Mutational analysis of a nanobody interface with the LexA repressor

The site addressed here on the LexA repressor of Pseudomonadota is a mostly helical surface on which phenylalanines lie among glutamates and asparagines. A binder has to cover the aromatic rings while leaving the neighbouring polar groups with hydrogen-bond partners or access to water. All structures and binding outcomes described here come from computation rather than experiment.

Target sequence: MLRITTRQQEILEFIRNALENFGAPPTRAEIATAFGFASHNAAEEHLRALARKGLITLEPGSARGIRLVEQLGLPLIGSVADRQCRRR

Starting nanobody (VHH, 116 residues): EVQLVESGGGQVETGGSLRLSCQASGSTSSILVMAWFRQRPGKEREFVATILISSGSATYGSSVKGRFTISRDNAKSTVYLQMNSLKPEDTAVYYCYAYSRLGSSWGQGTQVTVSS

Here is the predicted structure of the unmutated complex.
Amino acid sequence: MLRITTRQQEILEFIRNALENFGAPPTRAEIATAFGFASHNAAEEHLRALARKGLITLEPGSARGIRLVEQLGLPLIGSVADRQCRRR
Amino acid sequence: EVQLVESGGGQVETGGSLRLSCQASGSTSSILVMAWFRQRPGKEREFVATILISSGSATYGSSVKGRFTISRDNAKSTVYLQMNSLKPEDTAVYYCYAYSRLGSSWGQGTQVTVSS
């Protein structure tokens, strides 16, 4: 089980809720505002930390280029759609 | 669209308490987070507290941690900021913020004045 901080859990929850309810993740700027980060760079550092732990992936140059690993169809819980695995 | 209306501001002595309210209206079912910011005289707007609407998990700015508590009442589409042990440095206009499907929304602000 990955060890993640309370702050990391809150950021992941925010991203997950945006994806589930809106079909799109928040931008880095929106995350910075929502969590009171001083800058876009500070938000980016939190996101890079989540990506290093394998919890999200980040697409360079994309304002909404944040994806949850669980939405990539990777087997985190054991009930993952097989179609995603065949595409890789 | 989401509209936000702050209330509960006023004048209070050092060491006193106030409770701010922010009521959201419009497309409130899509609000994911609500927060409080403040702008002190001559300063830029700064973060005070945020709350995730689904879980109630809260985060605070370092200058208010331990003194302020953010909370929610989802049935009323309202968040609160309980401000205790107030200091003159807490004098500011307090702004409510919400993030929803339509993006960021801000209230017009409510004045809090803490006299020494």

Residues are numbered sequentially along each chain, not by an antibody scheme. In the starting model, the binder's CDR1 and CDR3 loops cover target F14 and F22, CDR2 makes hydrogen bonds to target E10, E13 and N17, and framework aromatics rest against target T33, F35 and G36. Each step mutates the parent sequence, meaning the best binder so far, and is compared with it.

1. The S100L variant's predicted affinity for the target decreases sharply. In the parent sequence, S100 of CDR3 only grazes target F22, and with leucine no reliable bound arrangement is obtained. The position may lack room for a larger side chain, although so marginal a contact does not explain the size of the loss.

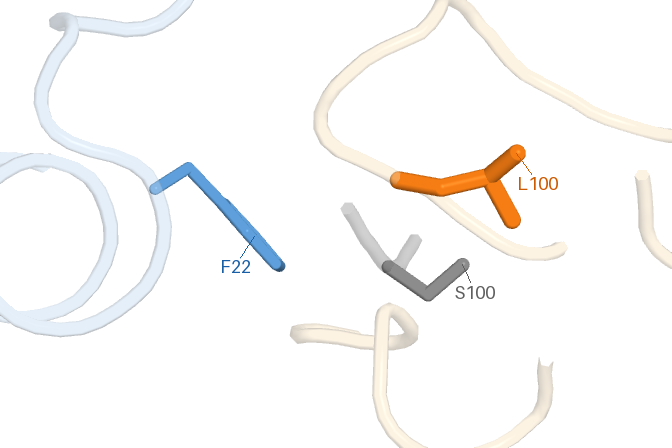
S100L near target F22, with the old side chain in gray, the new one in orange and the target residue in blue. Here and below, any dashes link polar atoms that lie close in one sampled model; the description keeps to bonds found in a majority of the models.

2. After T50G/S104E, the binder is predicted to show a large loss in affinity relative to the parent sequence. T50 in CDR2 hydrogen-bonds to the backbone of target A34, whereas S104 in CDR3 has no persistent contact. The variant, which cannot be placed with confidence, both lacks the threonine hydroxyl and adds a negative charge, and these effects are not separated.

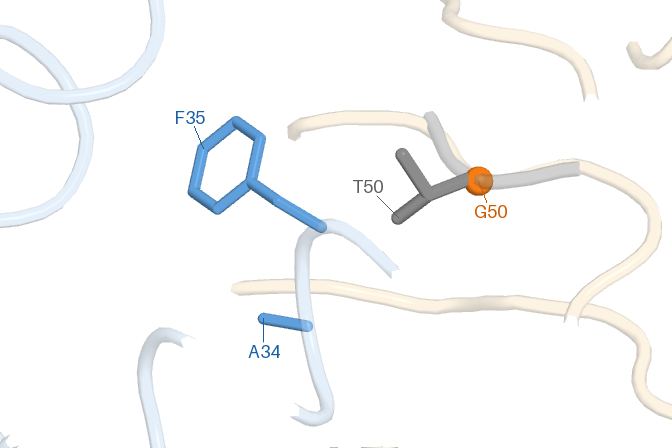
T50G overlaid on the parent pose, with target A34 and F35.

3. Under L52D, the computed affinity moves steeply downward. L52 in CDR2 lies against target E10, E13 and F14, and the aspartate variant has no well-defined binding mode. A plausible reason is that the mutation removes nonpolar cover from the ring while putting a carboxylate beside two glutamates.

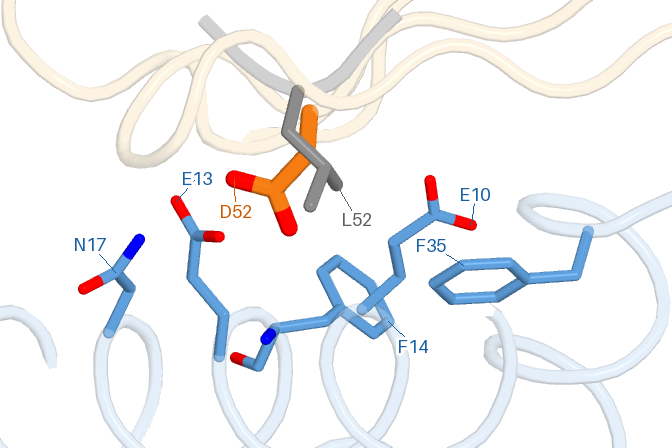
L52D overlaid on the parent pose, with target E10, E13, F14, N17 and F35.

4. With V33I/L52V, the binder is expected to bind much less tightly. V33 in CDR1 and L52 in CDR2 both touch target F14 in the parent sequence, but the variant's contacts cannot be assigned. Both mutations preserve hydrophobicity, which suggests that shape matters at one or both positions.

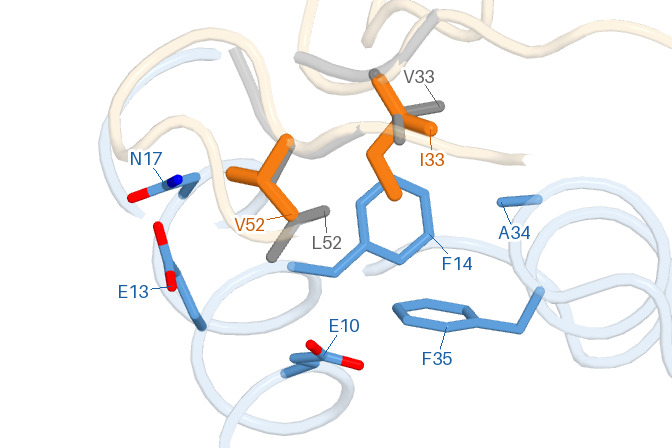
V33I/L52V overlaid on the parent pose, with target residues including E10, E13, F14 and A34.

5. The complex formed by the target and the binder bearing Y97F is likely far looser than with the parent sequence. Y97 in CDR3 rests against target T33, and removing only its hydroxyl leaves the model without a dependable pose. No hydrogen bond from that hydroxyl to the target is seen, so the contacts do not explain the result.

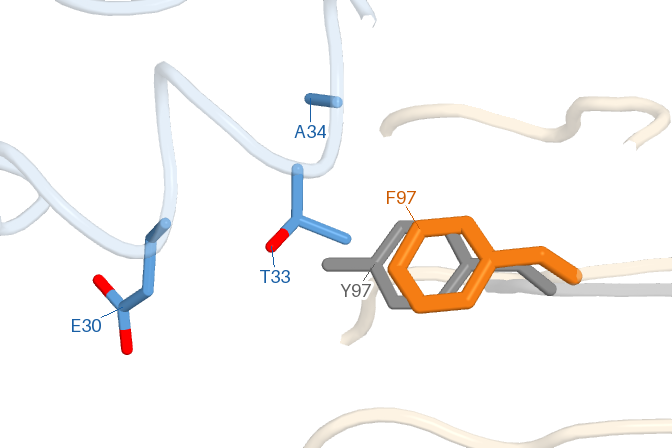
Y97F with target E30, T33 and A34.

6. Under L32V/S100N, predicted binding is worse. L32 in CDR1 contacts target F14, N17, A18 and F22, and the shorter valine retains all but A18. In CDR3, N100 brushes target F22 much as serine does, while the backbone of binder S55 gains a hydrogen bond to target E13. Either mutation could account for the decline.

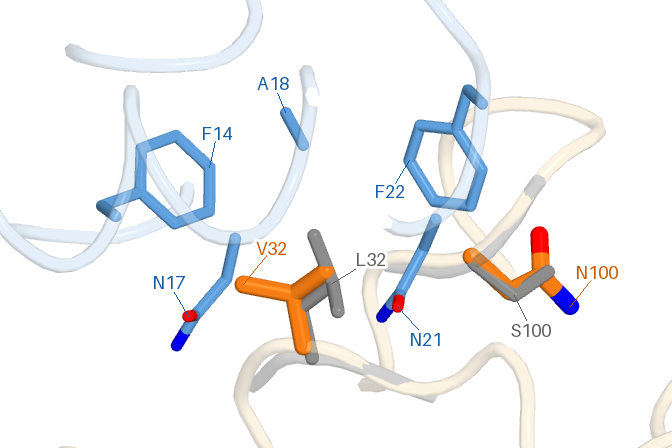
L32V/S100N with target F14, N17, A18, N21 and F22.

7. The L32V/Y97T variant's modelled affinity decreases greatly. The mutations shorten the CDR1 side chain lying against target F14 and F22 and remove the CDR3 ring that meets target T33. No trustworthy complex results, and this step alone cannot apportion the loss.

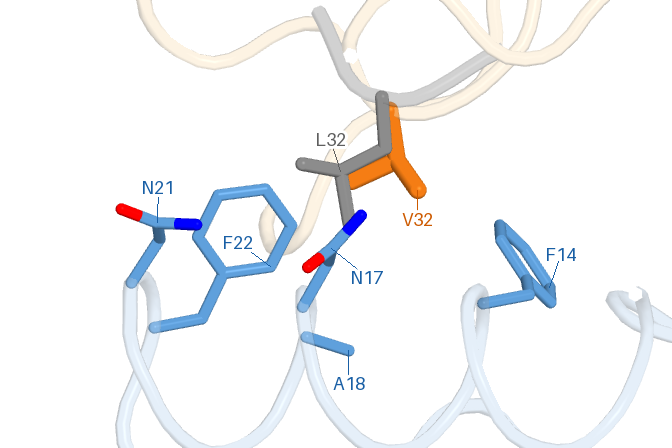
L32V overlaid on the parent pose, with target F14, N17, A18, N21 and F22.

8. After S54V/S55N, the binder is predicted to lose much of its affinity. Both CDR2 serines hydrogen-bond to target E13, and S54 also to target N17, whereas the variant's placement is uncertain. Valine has no side-chain donor and asparagine presents its donor at a different distance, so either may disturb this polar network.

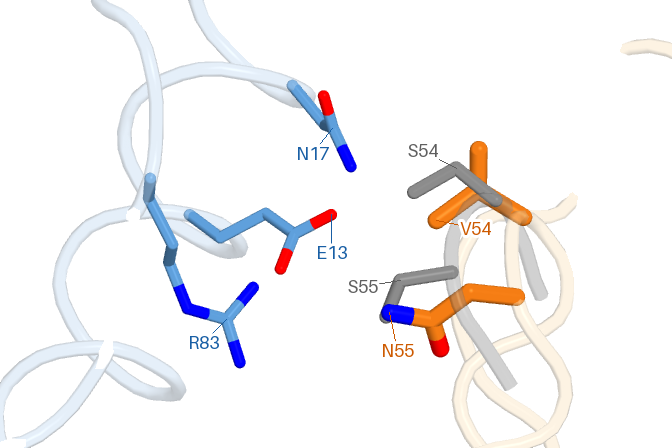
S54V/S55N with target E13, N17 and R83.

9. Under Y99W, the computed affinity moves far downward. Y99 in CDR3 fits against target F14, F22, P26 and E30 and hydrogen-bonds to that glutamate. Tryptophan yields no convincing pose, possibly because the indole is too large for this space and cannot reproduce the geometry of the phenolic hydroxyl.

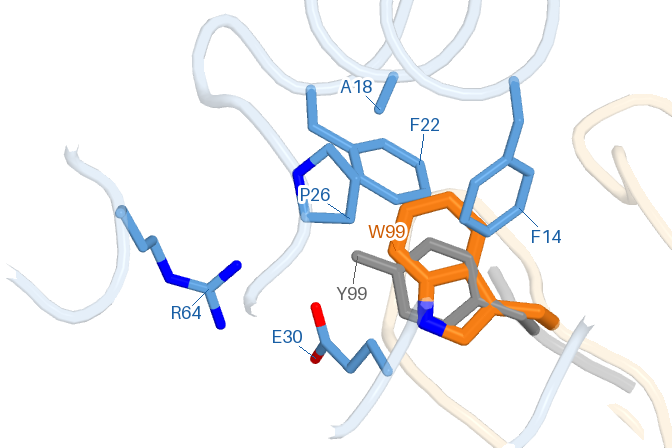
Y99W with target F14, A18, F22, P26, E30 and R64.

10. With V33Y/S55H, the binder is expected to bind far less tightly. Rings replace two small side chains, V33 of CDR1 against target F14 and S55 of CDR2 bonded to target E13. Crowding at either position is conceivable, but the variant's interface is too poorly defined to show it.

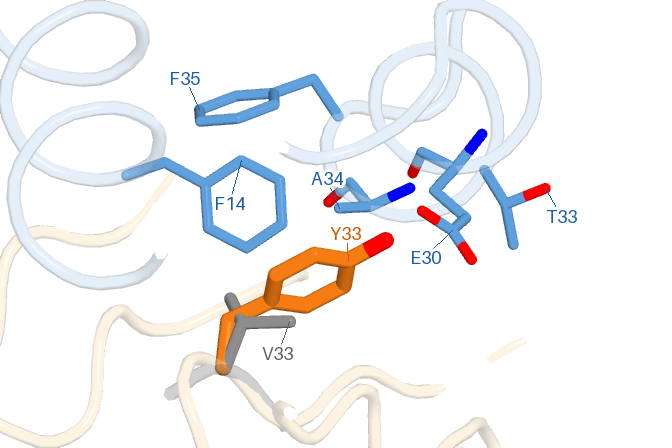
V33Y overlaid on the parent pose, with target F14, E30, T33, A34 and F35.

11. The complex bearing Y97T is predicted to be much looser than that of the parent sequence. The ring that meets target T33 is gone, and the binder has no assured position. This mutation alone could therefore account for the loss in step 7. Taken with Y97F, it suggests a need for the whole tyrosine, perhaps to support the binder's own structure.

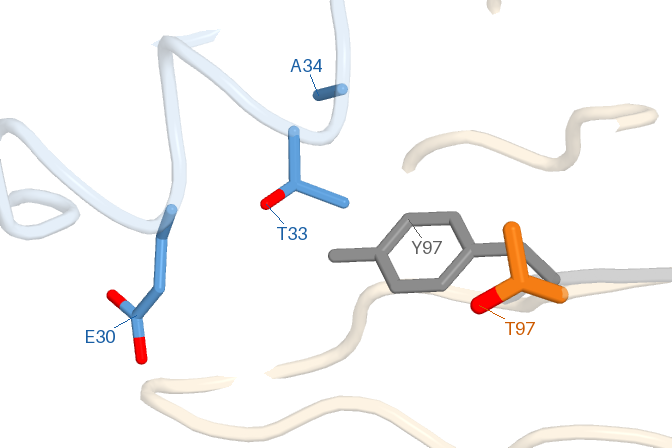
Y97T overlaid on the parent pose, with target E30, T33 and A34.

12. Under S57A/R101W, modelled binding is far worse. S57 in CDR2 touches and hydrogen-bonds to target E10, and R101 in CDR3 lies against target F22. The variant gives no clear binding mode, which could reflect the missing hydroxyl, the bulky indole or the loss of positive charge. The starting nanobody remains the parent sequence.

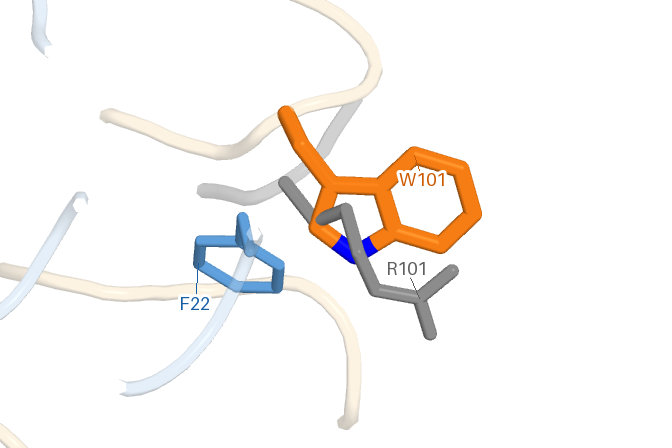
R101W with target F22.

13. The L32V/S54R variant's predicted affinity for the target increases. V32 keeps the leucine's contacts with target F14, N17, A18 and F22. In CDR2, R54 gives up the serine's hydrogen bonds to target E13 and N17, instead lying along N17 to form a salt bridge with target E20 and a hydrogen bond to target N21. The backbone of binder S30 also gains a bond to N21, while binder S57 loses its packing against target E10. The arginine's reach and charge are the likelier source of the gain, since L32V also occurs in losing variants, but neither mutation is tested alone. Both are carried forward.

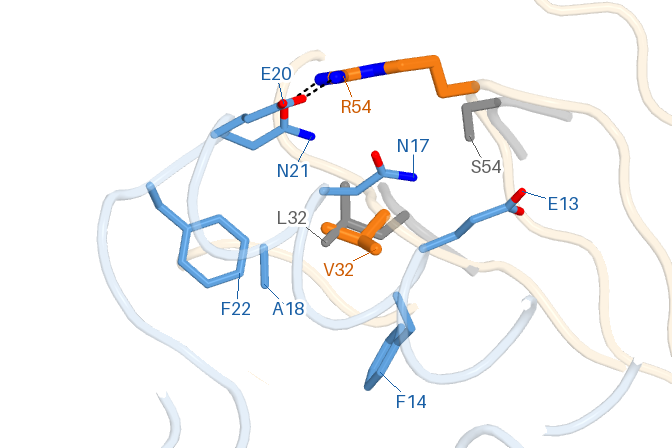
L32V/S54R with target E13, F14, N17, A18, E20, N21 and F22.

14. After V33L, the binder is predicted to gain affinity over the new parent sequence. Valine at this CDR1 position contacts only target F14, whereas leucine also extends to target A34 and F35. Fuller occupation of this nonpolar patch appears to outweigh losing the bond from binder S30 to target N21 and the contact of binder V32 with target A18. V33L is retained.

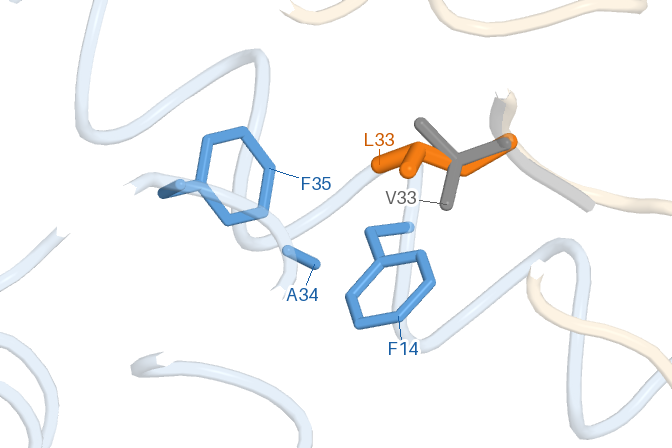
V33L with target F14, A34 and F35.

15. Under T50G/L102G, the computed affinity moves upward. In the parent sequence, T50 bonds to the backbone of target A34 and touches target F35. G50 makes no lasting contact, nor does CDR3 position 102 before or after mutation. Binder S30 and V32 recover their contacts with target N21 and A18, respectively, while binder L33 loses target F35. The glycines may let the loops settle differently, though the contacts do not clearly explain the gain. The threonine's hydrogen bond is evidently dispensable here, so the loss in step 2 may reflect S104E or the different background. This variant becomes the parent sequence.

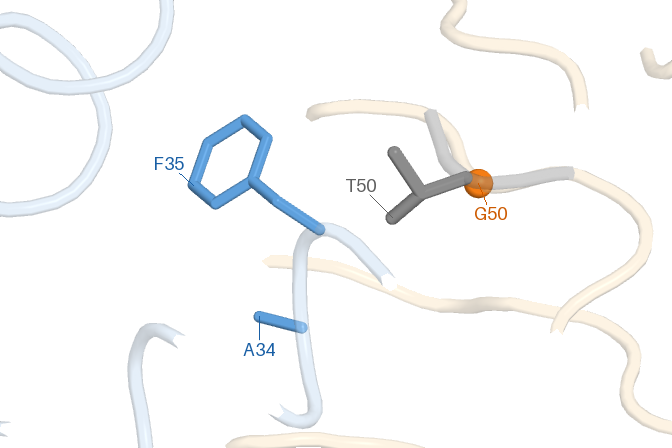
T50G with target A34 and F35.

16. With L33Y/R101N, the binder is expected to bind less tightly. Y33 keeps the leucine's contacts with target F14 and A34, adds target F35 and hydrogen-bonds to the A34 backbone. N101 still touches target F22 but lacks the arginine's hydrogen bond to the backbone of target N21, and binder S30 and V32 again lose target N21 and A18. Elsewhere, binder F37 shifts from target T33 to G36, and binder T59 and Y97 gain packing against target E10 and A34, respectively. The losses around target N21 may outweigh these additions, but the mutations are not separated, and neither is kept.

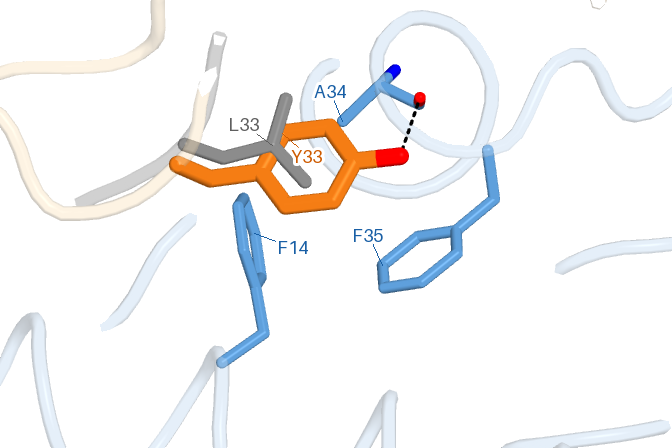
L33Y with target F14, A34 and F35.

The best design is that of step 15, which carries L32V/V33L/T50G/S54R/L102G. Its interface is modelled with confidence, and it is predicted to bind far better than the starting nanobody.

Final sequence: EVQLVESGGGQVETGGSLRLSCQASGSTSSIVLMAWFRQRPGKEREFVAGILIRSGSATYGSSVKGRFTISRDNAKSTVYLQMNSLKPEDTAVYYCYAYSRGGSSWGQGTQVTVSS

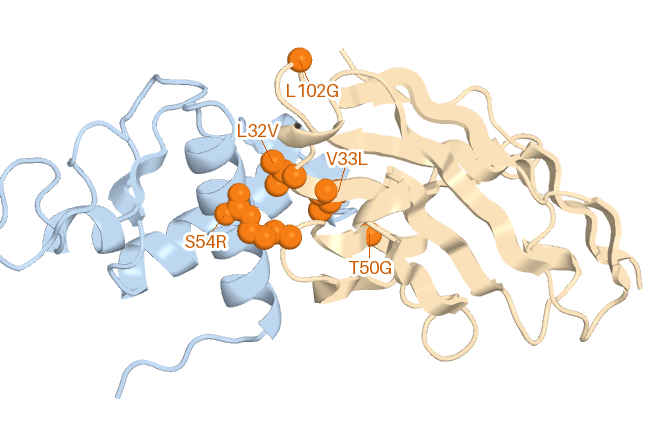
The final complex, with the target in pale blue, the binder in pale orange and the side chains that differ from the start as orange spheres.

For this target, the predictions favor closely fitted nonpolar cover over its F14 and F22. The binder supplies this with aliphatic side chains at V32, L33 and L52, together with Y99, which also hydrogen-bonds to target E30. Leucine is preferred to valine at position 33, apparently for its longer reach. Binder Y97 and the framework aromatics F37, F47 and W106 cover the adjoining target stretch from T33 to G36.

Around this core, the predictions favor hydrogen-bond donors and positive charge. The small hydroxyl residues S55, S57 and T59 serve target E13 and E10, R54 reaches target E20 and N21, and R101 and the S30 backbone also engage target N21. Glycines at binder positions 50 and 102 are favored as a pair in the final background.

The predictions argue against aspartate at binder position 52, tryptophan at 99, leucine at 100, and phenylalanine or threonine at 97. Tyrosine at 33 and replacements of S55, S57 or R101 are also suspect, although they are tested only alongside other mutations.